Target, phosphoribosyl-AMP cyclohydrolase: MTHPDPVPSDLVFNDDGLLPAIIQDDESGEVLMLAWMDREAIRRTLTSGRVTFWSRSRREYWRKGDTSGHRQYVRSVAMDCDGDTLLVRVVQLGAACHTGTRSCFTGRDIPALVGDPDRAGE
Starting binder, a 70-residue minibinder: SNLSPATRARLRAEFEEAFAEWLEAFVEQFERKHGRPPTPAEYARVRADARSTLTRNRANDPLMYEYLNQ

This is the structural model for those sequences.
């Protein structure tokens, strides 16, 4: 009896064989980063319990934290309703971002400066 | 049963090494959330959570699955 393939058969990959994975801090709910994964990156993530993504620019797999020590340990993985995006909840050791912040989105706000329609200058 | 003694020893060593790393990360998560170290009872729960989470992930690997279910 063969062991079941842990990668769901109904995932939908883009034309490059990739799908995005949202990496979320399991405890705080903070979105930490976005990773791109092919089927093999997903398989490695699910079997090792360490987030592994595909580097589009380097054409190689990167296991998060192997160089920096800032590892992401998989708590759970879910697919979205269309099966074309993953949500990976992690326990993160250290920083997700090469800038040293825990999230790649820290301090990078783009203001919504259209004004408050409920406060029409009165 | 189906695993040689050498293979079983290697898989055990790999699992325990990963578990030590896993546990460290889970304890750090607790400390970040609570601003203090866990009490002994809390540590036991964190340790059990880390072990069960790692076990669930590693059970996706067929050889490791065989080791874990002995």
């Amino acid at each position: 009896m063969t062991h079941p393939d842990p990668v769901p058969s109904d995932l939908v990959f883009n034309d490059d064989g990739l799908l995005p994975a949202i990496i979320q801090d399991d405890e705080s709910g903070e979105v930490l980063m976005l990773a791109w994964m092919d089927r093999e990156a997903i398989r490695r993530t699910l079997t090792s319990g360490r987030v592994t993504f595909w580097s589009r620019s380097r054409r190689e797999y990167w296991r998060k934290g192997d160089t920096s020590g800032h590892r992401q340990y998989v708590r759970s993985v879910a697919m979205d309703c269309d099966g074309d995006t993953l949500l990976v909840r992690v326990v993160q050791l250290g920083a997700a971002c090469h800038t040293g912040t825990r999230s790649c989105f820290t301090g990078r706000d783009i203001p919504a400066l259209v004004g408050d329609p409920d406060r029409a200058g009165e | 049963s189906n695993l040689s003694p050498a293979t079983r020893a290697r898989l055990r060593a790999e699992f325990e090494e990963a578990f030590a790393e896993w546990l460290e990360a889970f304890v750090e998560q607790f400390e970040r959330k609570h601003g203090r170290p866990p009490t002994p009872a809390e540590y036991a729960r964190v340790r059990a959570d880390a072990r069960s989470t790692l076990t669930r992930n590693r059970a996706n690997d067929p050889l490791m699955y065989e080791y874990l279910n002995q």

The target is an enzyme of histidine biosynthesis. The binder meets a patch of it that mixes very different surfaces. Strand residues Y73, V74, R75 and V91 offer an aromatic ring, a positive charge and some greasy surface. Beside them lie T45, L46 and T47 at a helix end, the loop residues S48 and G49, and the outlying H3, P6, E27, L93 and R102. The binder's first helix crosses the strands and reaches E27, L93 and R102. Its second helix runs from R75 to the T45–G49 stretch, and its third touches H3.

Both the structures and the verdicts here come from computer prediction, not from laboratory measurement. Each round is compared with the best design so far, which changes only when the predicted effect is positive.

What happens if the second helix gives up a positive charge, R to M at position 58? The binder's R58 hydrogen-bonds to the backbone of the target's S48 and rests against that residue. The predicted effect is plainly negative, so R58 stays. The model doesn't settle on a placement for M58, so its contacts can't be read. A likely reason is that M, being uncharged and greasy, can't replace R's polar contact.

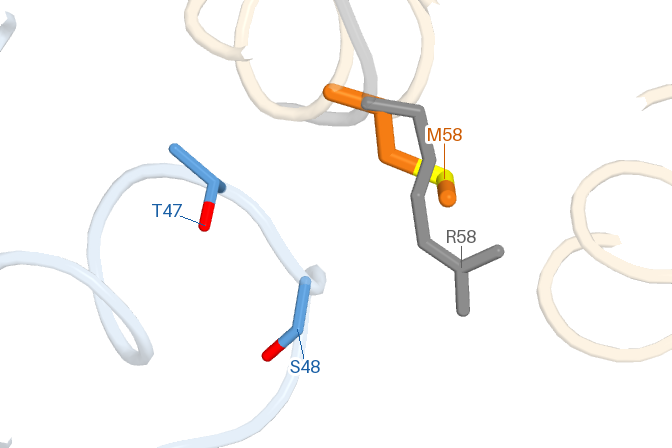
R to M at position 58, near the target's T47 and S48, with the old side chain gray, the new one orange and the target's residues blue. Only one of the repeated predictions is pictured each time, with dashes for its possible hydrogen bonds; the text counts only contacts that most of the models share.

Could the first helix gain from two mutations at once, Q to R at position 29 and R to F at position 32? Q29 lies against the target's E27 and V91, while R32 sits against R102 despite their like charges. On paper, the first mutation adds an attraction to E27 and the second removes a repulsion. Even so, the predicted effect is strongly negative. With no reliable pose, the contacts don't say which mutation is to blame, only that tidier charges aren't enough.

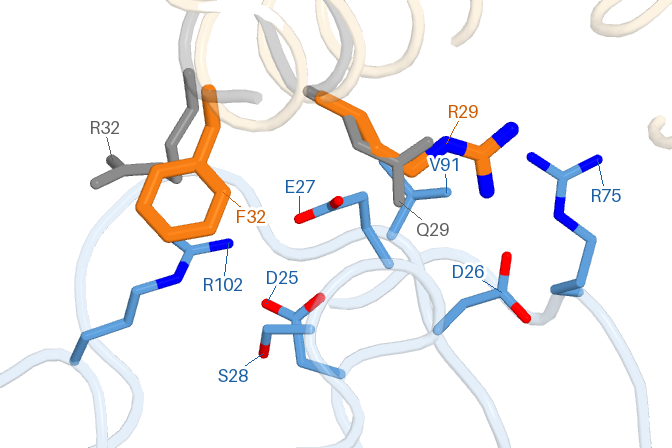
Q to R at position 29 and R to F at position 32, laid onto the earlier design's pose, near the target's E27, V91 and R102.

Would more aromatic surface at position 29 help, if Q becomes F there while W becomes Y at position 22? The binder's W22 packs against the target's G49 and Y73, and Q29 still borders E27 and V91. Again the predicted effect is negative, and by a wide margin. The new side chains have no dependable placement, and the pair alone can't show which mutation does the harm.

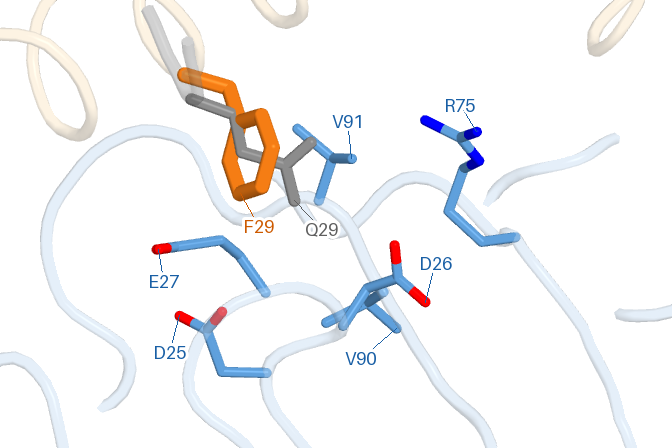
Q to F at position 29, near the target's D26, E27, R75 and V91.

So what does W to Y at position 22 do by itself, with Q29 left in place? The W it replaces has a large ring against G49 and Y73, but makes no hydrogen bond to the target. This time the predicted effect is positive, a plain gain, and Y22 enters the best design so far. Y22 keeps both packing contacts and adds hydrogen bonds to the backbone of the target's G49 and V74. Probably Y suits the spot because it is aromatic and polar at once. Nearby, E21 gains a hydrogen bond to Y73, and R58 now bonds to the backbone of T47 instead of S48. The comparison also points to F29 as the harmful half of the previous pair.

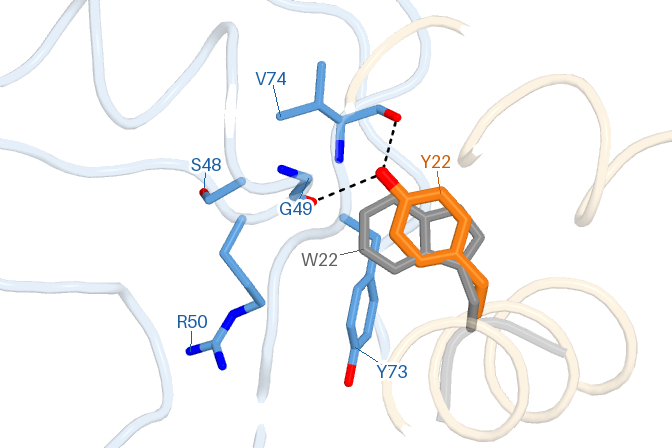
W to Y at position 22, near the target's G49, Y73 and V74.

How much can one extra carbon matter, N to Q at position 60? The binder's N60 packs on the target's P6 and T47 and hydrogen-bonds to the backbone of L46. The predicted effect is strongly negative, and N60 remains. Yet Q60 makes the same contacts in the model; the one listed loss is N57's packing on V74. The longer side chain may fit less easily, but the contacts explain little of so large a drop.

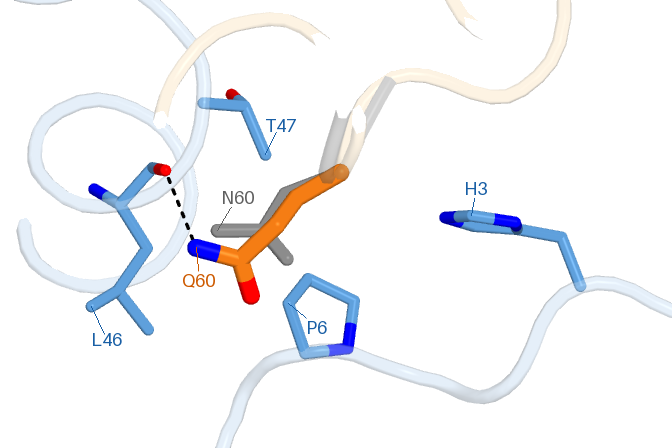
N to Q at position 60, near the target's P6, L46 and T47.

Is there room for something bigger in the middle of the first helix, A to I at position 25? A25 is a small residue lying against the target's Y73. The predicted effect is negative, and heavily so. I25 gets no trustworthy pose, which leaves size as the simplest inference: a bulkier side chain may crowd the helix against the target.

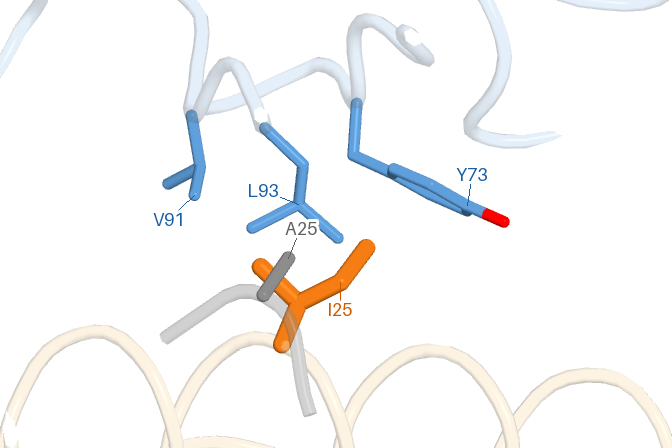
A to I at position 25, near the target's Y73, V91 and L93.

Next, can the binder's side facing E27 be simplified, with Q to A at position 29 and K to Q at position 33? Q29 packs on E27 and V91, and K33 both packs on E27 and forms a salt bridge with it. The best design so far survives this round, because the predicted effect is sharply negative. The new contacts are unresolved. Together the mutations remove a polar group and a positive charge near an acidic residue, which may be the cost, though the shares can't be divided.

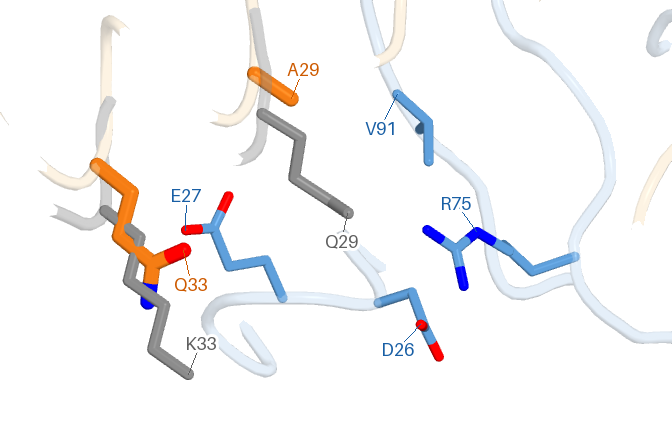
Q to A at position 29 and K to Q at position 33, near the target's E27 and V91.

Does the greasy contact at position 26 matter? Here F becomes Q, while D becomes I at position 61. F26 packs on the target's R75 and V91; D61, in a loop, only grazes T47. The predicted effect is negative by a large measure. Swapping an aromatic ring for a polar chain beside V91 is a plausible cause, but D61 changes too, and neither new residue is placed with confidence.

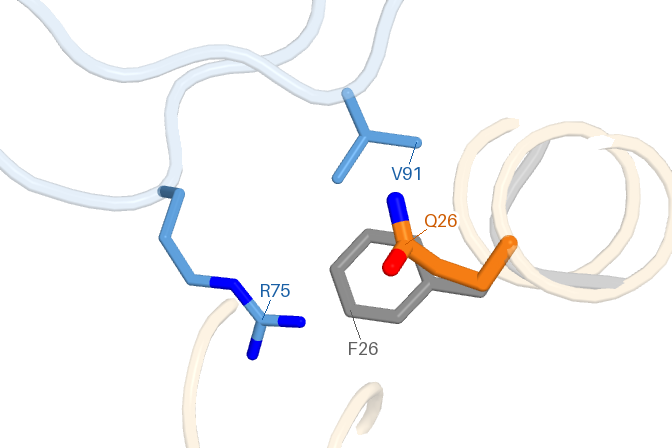
F to Q at position 26, laid onto the earlier design's pose, near the target's R75 and V91.

What if position 58 reverses its charge, R to E? In the best design so far, R58 hydrogen-bonds to the backbone of the target's T47 and packs on S48. Reversal brings a strongly negative predicted effect. No firm pose emerges for E58, so the reason is a guess: a negative charge may suit this polar stretch poorly.

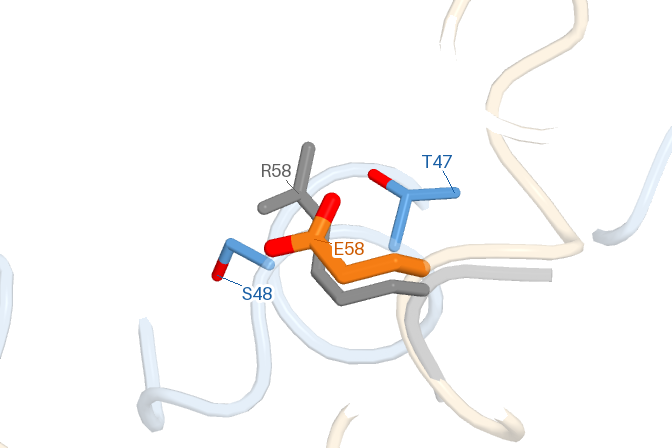
R to E at position 58, near the target's T47 and S48.

Are gentler polar swaps safer, Q to N at position 29 with R to Q at position 58? One shortens a side chain that touches E27 and V91, and the other removes the charge from the residue bonded to T47's backbone. They aren't safer: the predicted effect is negative again, and large. The shorter reach of N and the lost charge of Q are both possible causes, and without a clear pose they can't be told apart.

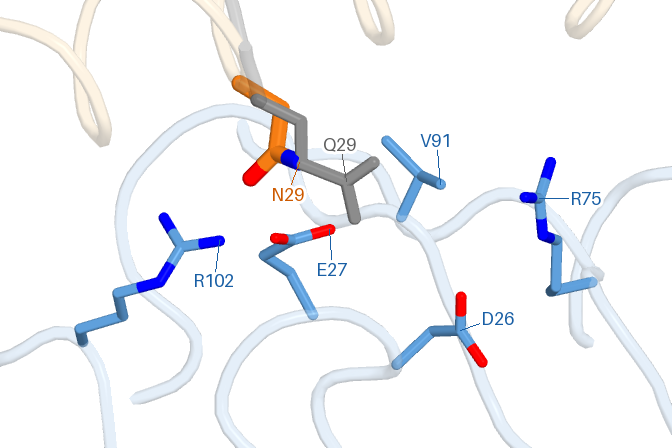
Q to N at position 29, near the target's D26, E27, R75 and V91.

Might a broad aromatic side chain at position 25 stack on the target's Y73 where A25 now packs? The mutation is A to W. The predicted effect is deeply negative, so A25 holds its place. W25 has no settled position, but its bulk is the likely trouble, in keeping with the result for I.

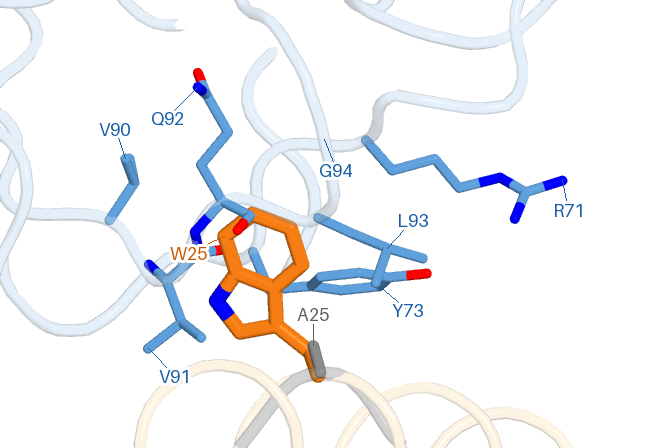
A to W at position 25, laid onto the earlier design's pose, near the target's Y73, V91 and L93.

Now consider E to Y at position 21 together with E to D at position 28. E21 hydrogen-bonds to the target's Y73 and packs on it, while E28 packs on L93. The predicted effect is negative, once more by a wide gap. The pair removes one negative charge and shortens another side chain; either could cost contacts, and the unresolved model doesn't choose between them.

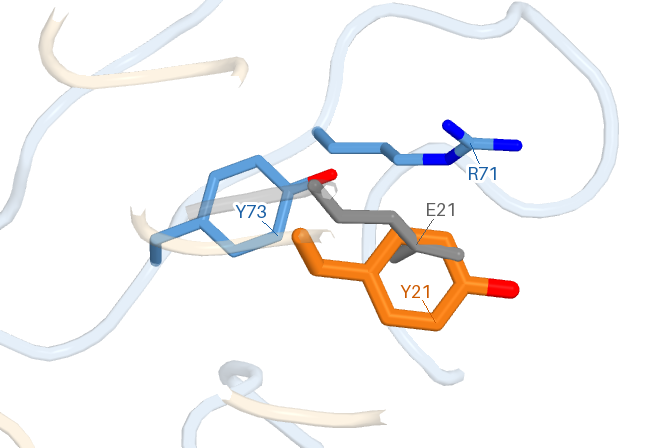
E to Y at position 21, near the target's R71 and Y73.

Suppose the charges are kept and only the shapes change: E to D at position 21 and R to K at position 32. E21 holds its bond to Y73, and R32 lies against R102. Keeping the charges doesn't rescue the design, and the predicted effect is strongly negative. D is shorter than E, so it may reach Y73 less well, but the K could matter too, and no reliable contacts settle it.

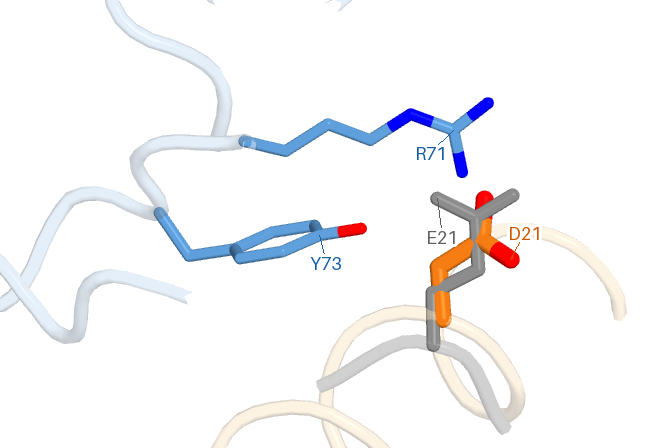
E to D at position 21, near the target's R71 and Y73.

Could the second and third helices trade characters, with R to Y at position 58 and Y to K at position 65? R58 bonds to T47's backbone and packs on S48; Y65 packs on the target's H3. The predicted effect is severely negative, and both old residues stay. One likely factor is the loss of an aromatic ring beside H3, but the mutations come together and their poses are uncertain.

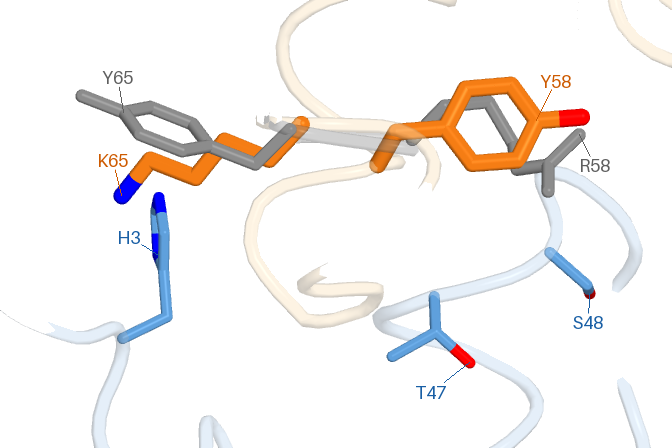
R to Y at position 58 and Y to K at position 65, laid onto the earlier design's pose, near the target's H3, T47 and S48.

Does M deserve a second look at position 58, now that Y22 is in place and A becomes E at position 41 as well? A41 has no steady contact with the target, while R58 still bonds to T47's backbone and packs on S48. The predicted effect is positive, and strongly so; both mutations join the best design so far. E41 still makes no steady contact, and M58 only brushes T47 and S48. Meanwhile N57 exchanges its contacts with V74 for a hydrogen bond to T45's backbone and packing on T47, N60 leaves T47, and A25 gains L93. Perhaps a less tightly held position 58 lets N57 settle differently, but E41's share is unknown.

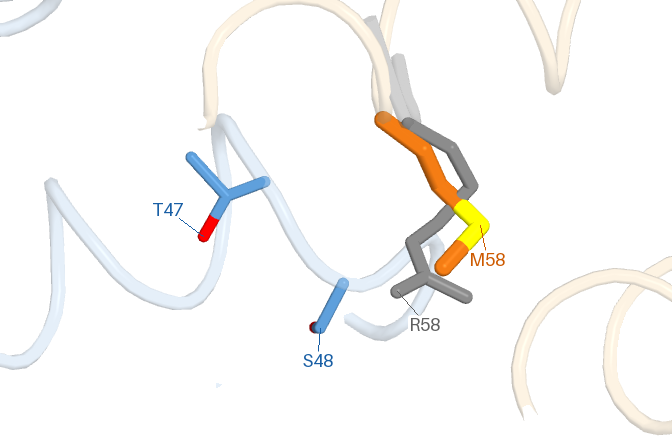
R to M at position 58, near the target's T47 and S48.

Finally for the first helix's ring, what does a single added hydroxyl do, F to Y at position 26, alongside A to K at position 59? F26 packs on R75 and V91, and A59 has no steady contact with the target. The predicted effect is strongly negative, although Y26 keeps that packing and gains a hydrogen bond to R75. K59 makes only slight contact with H3. Y22 loses its bond to G49's backbone and A25 loses L93, which may contribute, but the contacts don't separate the two mutations.

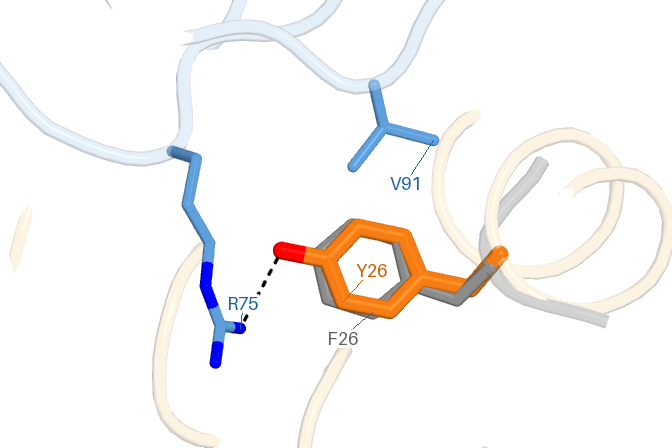
F to Y at position 26, near the target's R75 and V91.

The best design overall carries Y22, E41 and M58, and its predicted improvement over the start is large: SNLSPATRARLRAEFEEAFAEYLEAFVEQFERKHGRPPTPEEYARVRADARSTLTRNMANDPLMYEYLNQ

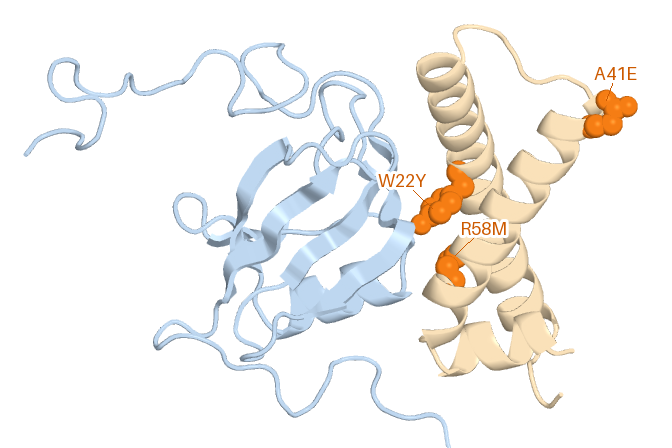
The whole final complex, with the target pale blue, the binder pale orange and the side chains that differ from the start as orange spheres.

What, then, does this target want? The predictions favor a first helix that fits closely over the strands. Position 22 does best with an aromatic residue that can also hydrogen-bond, and Y is predicted to beat W. Position 25 should stay small, since I and W each fail there alone. Position 26 favors F against R75 and V91, though Q and Y were each tested with a partner. Position 29 favors Q: F looks harmful in its own right, while R, A and N fare badly only in pairs. E21, which in the final model also forms a salt bridge with R71, is best kept, with the same caution about paired evidence.

On the second helix, N60 is worth protecting, as even Q is costly. N57 now hydrogen-bonds to the backbone of T45, L46, S48 and G49, while D49 and T53 hold R75; these three are untested, so their value is inferred from contacts alone. Position 58 depends on its surroundings: E is predicted to be poor, and M helps only in the company of Y22 and E41. What to avoid is bulk at 25, negative charge at 58, and the belief that one more hydrogen bond or a better-matched charge must improve predicted binding.